# Designing a minibinder for a phosphatidylethanolamine-binding protein

The target is a phosphatidylethanolamine-binding protein from Caenogastropoda.

Target sequence: MAARHVPLVMLFLTSFVLTSWAASCTWQDAANPVSSVDCSHQGSVLTVTYQGHSVTCDQDLSSLDLQTAPRLHWSAAKASQTYLLLMLDPDAPTPCQPNLRYIVHWAAFVMGQNLHVTHEFVAYRSPHPPAGTPAHRYQLFLYEWGSGQSLNDLDLLGQLSSNHLRFDLENFKAVSHLHNEVVAFQIQYSR

Starting binder sequence: MSEDELMDLIYELSYEESGGDPMEAAFLAMDYVAEAYRRKEERGFPSLKEALEDVARELERAQR

Every structure and every change in binding described here comes from computation, not experiment.

## Variant 1

Problem: The reference, meaning the best design so far, is the starting binder. What happens on mutating F to R at position 27, in its second helix?

Solution: Predicted affinity decreases sharply. Binder F27 packs against target H105, R125 and H128. The arginine keeps only the H128 contact and brings a positive charge close to R125. Lost aromatic packing and charge repulsion probably both contribute.

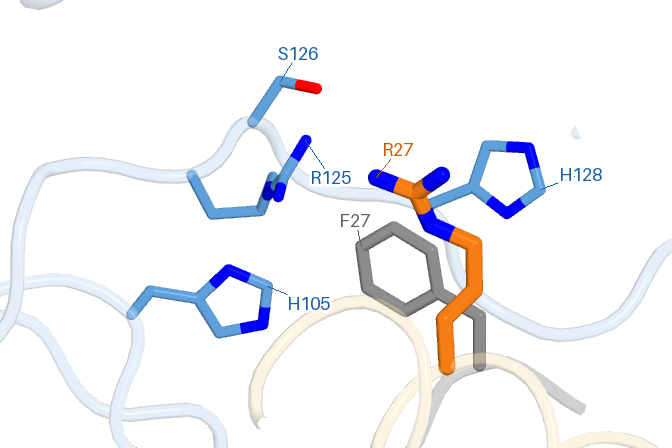
F to R at position 27 beside target H105, R125 and H128, with the old side chain gray, the new one orange and target residues blue. Only one of the repeated predictions is pictured each time, with dashes for its possible hydrogen bonds; the text goes by what most predictions agree on, which may be fewer bonds.

## Variant 2

Problem: How does L to Y at position 28, the next residue along, affect binding?

Solution: The mutation is predicted to be tolerated, with no gain, so the reference stays. Binder L28 only grazes target P7, and tyrosine finds no lasting partner, which suggests that this position contributes little.

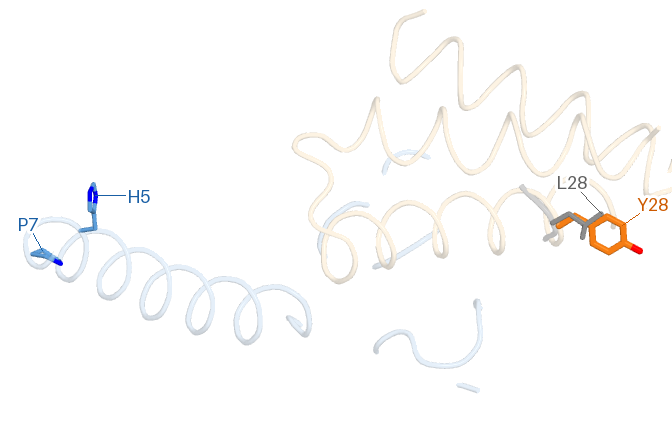
L to Y at position 28, with target H5 and P7.

## Variant 3

Problem: What follows from S to A at position 18, F to E at position 27 and D to E at position 31?

Solution: This variant is predicted to bind worse. Position 18 has no stable target contact either way. Binder E27 forms a salt bridge with target R125 and still touches H128, but loses H105. Binder E31 packs against target P130 and pairs with R191, both of which D31 hardly reaches. The new salt bridges may not repay the loss of the aromatic ring, though the mutations are not separated.

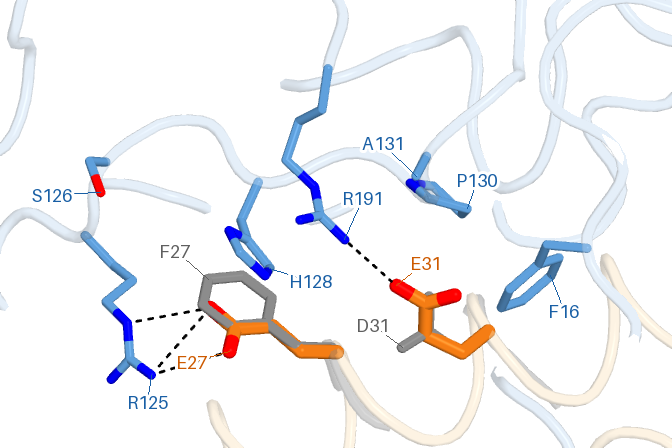
F to E at position 27 and D to E at position 31, with target R125, H128, P130 and R191.

## Variant 4

Problem: How does the binder fare with M to S at position 23, R to F at position 38 and R to M at position 39?

Solution: Predicted affinity decreases. Binder M23 lies against target H105, R125 and H164, whereas the small serine offers only a backbone hydrogen bond to H164. Position 38 trades target W21 for F16, and position 39 stays out of contact. Nearby packing also rearranges, with binder F27 losing target H128 and gaining I103. The missing methionine is a plausible cause, but not an isolated one.

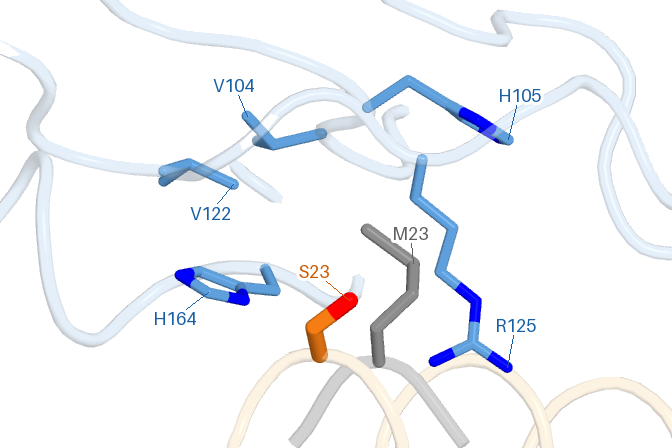
M to S at position 23, with target H105, R125 and H164.

## Variant 5

Problem: Do E to K at position 17, R to M at position 43 and A to G at position 62, one in each helix, make a difference?

Solution: Predicted binding is essentially unchanged, and the reference stands. Binder E17 merely brushes target P7, while the other two original residues and all three replacements make no persistent contact. Even a charge reversal seems to matter little outside the main interface.

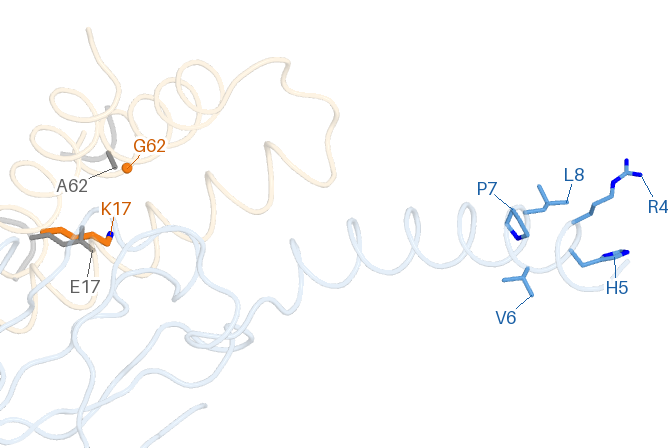
E to K at position 17 and A to G at position 62, with target residues R4 to L8.

## Variant 6

Problem: What is the effect of M to L at position 23, E to N at position 35 and R to N at position 38?

Solution: Together they are predicted to weaken binding. Binder L23 keeps target R125 and H164 but loses H105, perhaps because branched leucine lacks methionine's reach. Position 35 lets go of target L13, and position 38 moves from W21 to L18. Any of these changes could contribute.

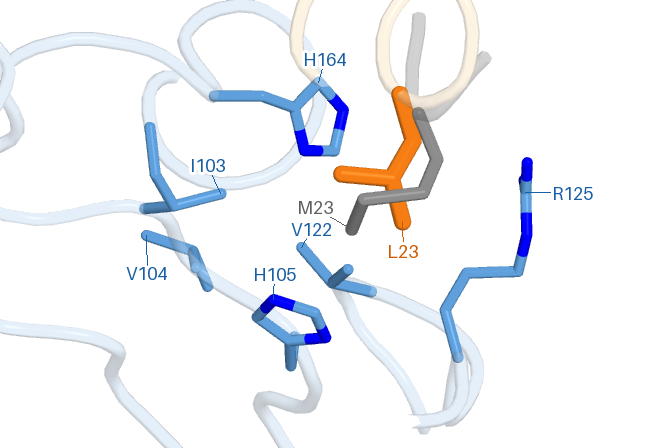
M to L at position 23, with target H105, R125 and H164.

## Variant 7

Problem: What does E to M at position 35 do by itself?

Solution: Predicted affinity holds level, so the reference is kept. Binder E35 packs against target L13, and methionine gives up that contact at no apparent cost. Losing the same contact is therefore unlikely to explain variant 6.

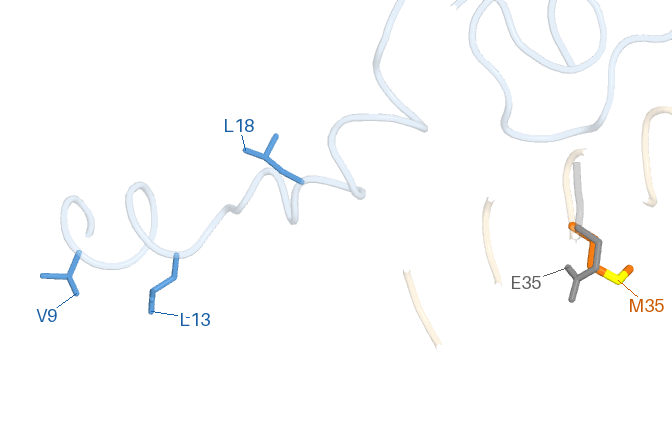
E to M at position 35, with target V9, L13 and L18.

## Variant 8

Problem: How does the interface respond to M to L at position 30, midway along the second helix?

Solution: The swap is predicted to be tolerated, without displacing the reference. Binder M30 sits among target A92, P93, L100 and P130. Leucine keeps both prolines and picks up I103 in place of A92 and L100, while binder P22 loses target H164. This nonpolar patch appears to accept another aliphatic side chain of similar size.

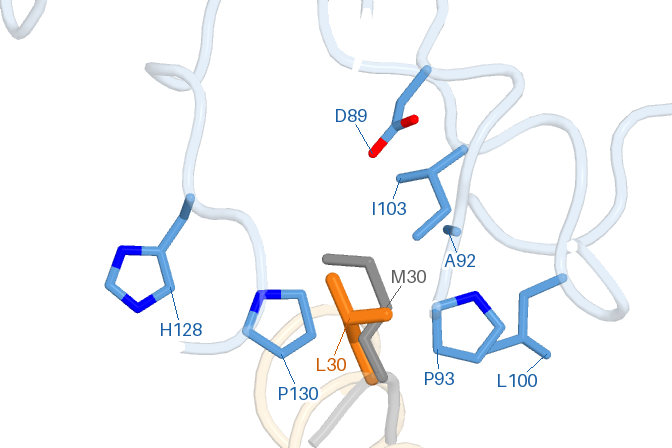
M to L at position 30, with target A92, P93, L100, I103 and P130.

## Variant 9

Problem: What comes of P to K at position 22, M to K at position 23 and A to T at position 34?

Solution: The variant is far less likely to bind, by the model. In the reference, binder P22 touches target S162 and H164, M23 touches H105, R125 and H164, and A34 touches P130. The variant cannot be placed reliably, so its contacts are unknown. Lysines near target R125 may be repelled, and removing proline may disturb the start of the second helix.

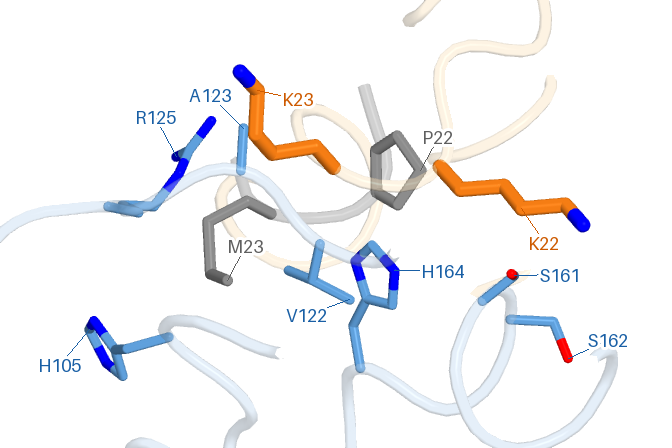
P to K at position 22 and M to K at position 23, with target H105, R125, S162 and H164.

## Variant 10

Problem: What about M to K at position 23, F to R at position 27 and M to F at position 30?

Solution: The combination is predicted to be severely damaging. No dependable bound structure emerges. Binder M23 and F27 both pack on target R125, and both become positively charged, while a rigid ring replaces flexible M30. The arginine alone causes a large predicted loss in variant 1, so the other mutations cannot be judged here.

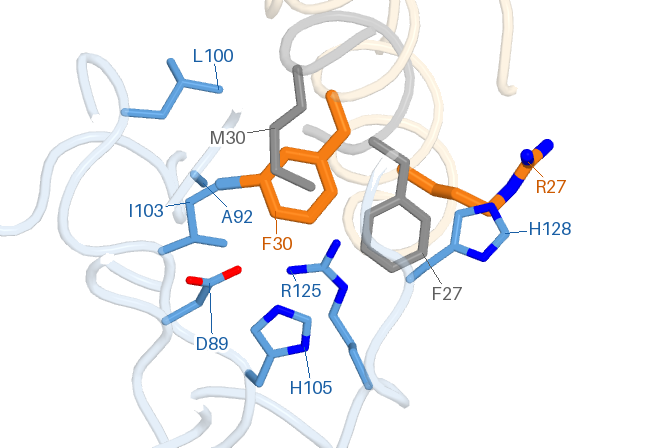
F to R at position 27 and M to F at position 30, with target A92, L100, I103, H105, R125 and H128.

## Variant 11

Problem: Where do F to R at position 27, Y to R at position 37 and A to I at position 56 lead?

Solution: Predicted affinity falls steeply. Binder Y37 normally packs against target P93, Q97 and N99, hydrogen bonding to N99 and the Q97 backbone, while A56 is out of contact. The variant's placement is too uncertain to show what replaces these interactions, and binder R27 could again account for the result.

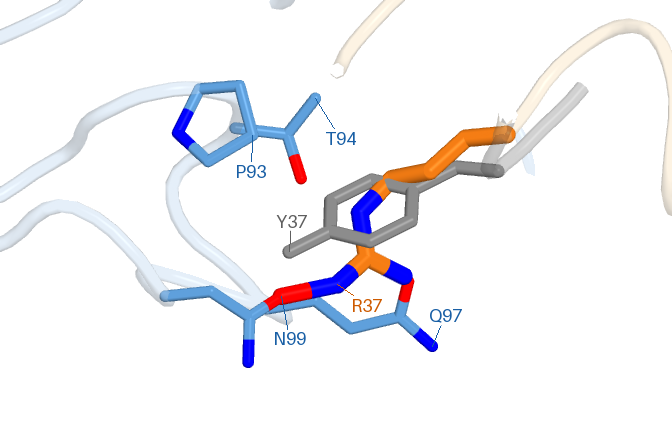
Y to R at position 37, with target P93, T94, Q97 and N99.

## Variant 12

Problem: How do M to T at position 7, S to N at position 18 and D to M at position 31 play out?

Solution: This binder is predicted to bind much worse, and no trustworthy arrangement is found. Of the original residues, only binder M7 has substantial contacts, with target N99 and L100; D31 just skims P130 and R191. A shorter, polar threonine may cover L100 poorly, but the contacts do not clearly explain so large a loss.

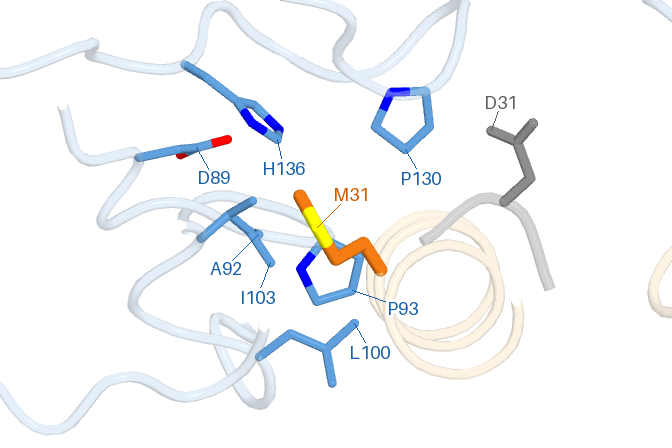
D to M at position 31, with the variant overlaid on the earlier design's pose, near target P93, I103 and P130.

## Variant 13

Problem: What results from Y to M at position 37 alone?

Solution: The mutation is predicted to strengthen binding, and this variant becomes the reference. Binder M37 retains tyrosine's packing against target P93, Q97 and N99 and adds W21, while giving up the hydrogen bonds. Those bonds appear dispensable, and a flexible nonpolar chain may fit this loop more comfortably than a ring.

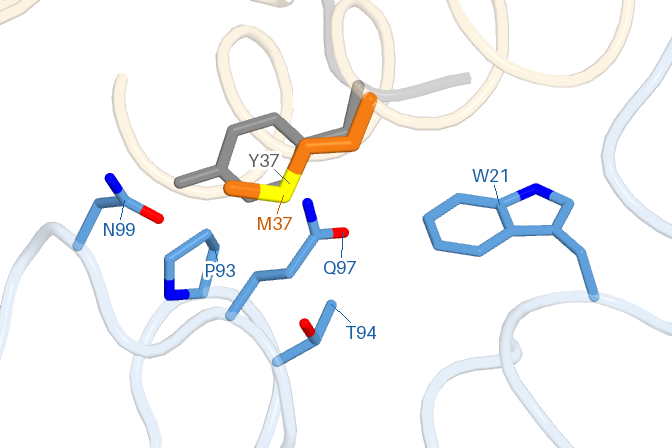
Y to M at position 37, with target W21, P93, Q97 and N99.

## Variant 14

Problem: With M37 in place, what does M to F at position 30 do?

Solution: Predicted affinity decreases drastically, and the mutation is dropped. In this reference, binder M30 nestles against target A92, I103 and P130. With phenylalanine, no credible complex is obtained. Since leucine is tolerated in variant 8, the site probably lacks room for a bulky, rigid ring.

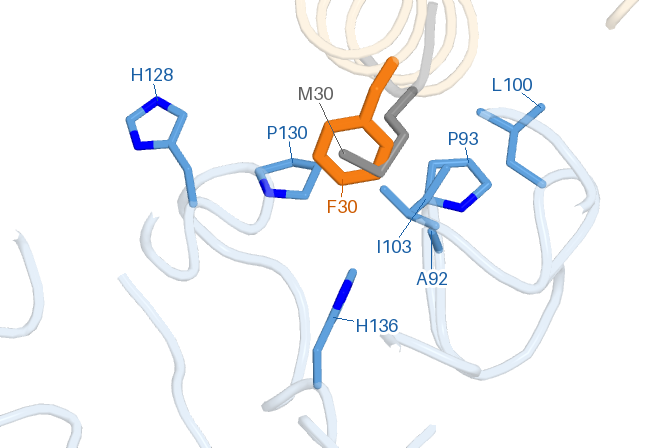
M to F at position 30, with target A92, P93, I103 and P130.

## Variant 15

Problem: What is the outcome of M to L at position 7, A to V at position 26 and A to I at position 34?

Solution: The set is predicted to be advantageous, and all three mutations join M37 in a new reference. Binder V26 adds target I103 and H164 to alanine's contact with L165. Binder I34 extends from target P130 to P93, T94 and T133. Binder L7 keeps target L100 but releases N99, which now hydrogen bonds to binder E3. Binder M30 also trades target I103 for P93 and L100, and M37 loses N99. The larger branched side chains plausibly fill space that the alanines leave empty, though no single mutation can be credited.

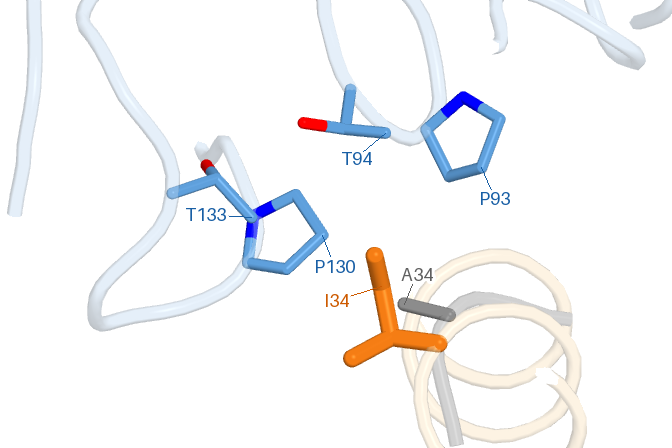
A to I at position 34, with target P93, T94, P130 and T133.

## Variant 16

Problem: What happens with D to Q at position 21, E to Q at position 24 and R to W at position 38?

Solution: The variant is predicted to bind far worse and is set aside. Binder D21, in the loop before the second helix, loses its salt bridge to target R125, and position 24 loses its faint contact there. Binder R38 scarcely meets target A131, whereas W38 packs against L13 and V17. The binder shifts, with F27 losing target H105 and R125, and I34 losing T133. Neutralizing the acids may loosen the hold on R125, or tryptophan may draw the binder out of position.

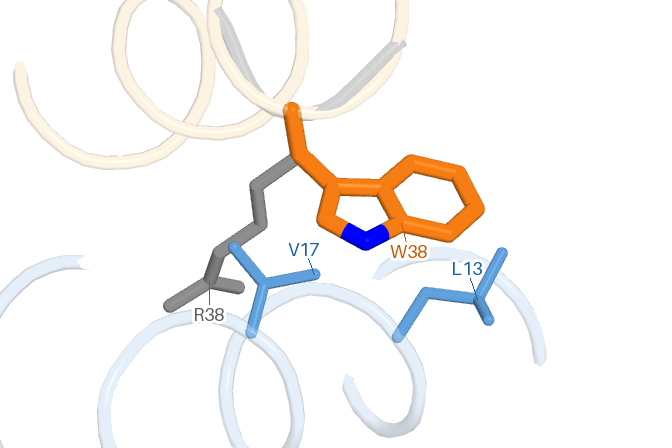
R to W at position 38, with the old binder overlaid on the new pose, beside target L13 and V17.

## What the target wants

The best design is variant 15, which carries L7, V26, I34 and M37. It has a confidently modelled interface and is predicted to bind far better than the starting binder.

Final binder sequence: MSEDELLDLIYELSYEESGGDPMEAVFLAMDYVIEAMRRKEERGFPSLKEALEDVARELERAQR

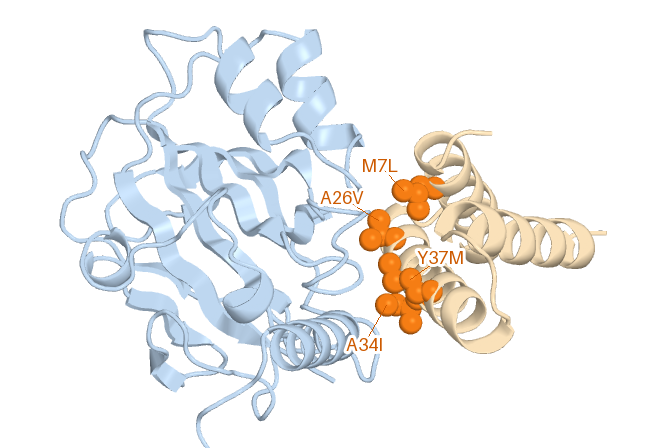
The final complex, with the target pale blue, the binder pale orange and side chains that differ from the start as orange spheres.

The predictions favor a nonpolar face on the binder's second helix. M23 and F27 cover target H105 and R125, and every variant replacing either fares worse. Position 30 suits methionine or leucine, and methionine is preferred to tyrosine at 37, beside target P93 and Q97. V26 near target L165, I34 near P130 and L7 against L100 are favored as a group.

Acidic residues border this face, with binder D4 and D8 pairing with target R166 and D21 with R125. D4 and D8 are never varied, so their value is inferred from contacts alone. The predictions argue against positive charge near target R125, an aromatic ring at binder position 30, and trading the packing of M23 or F27 for polar contacts.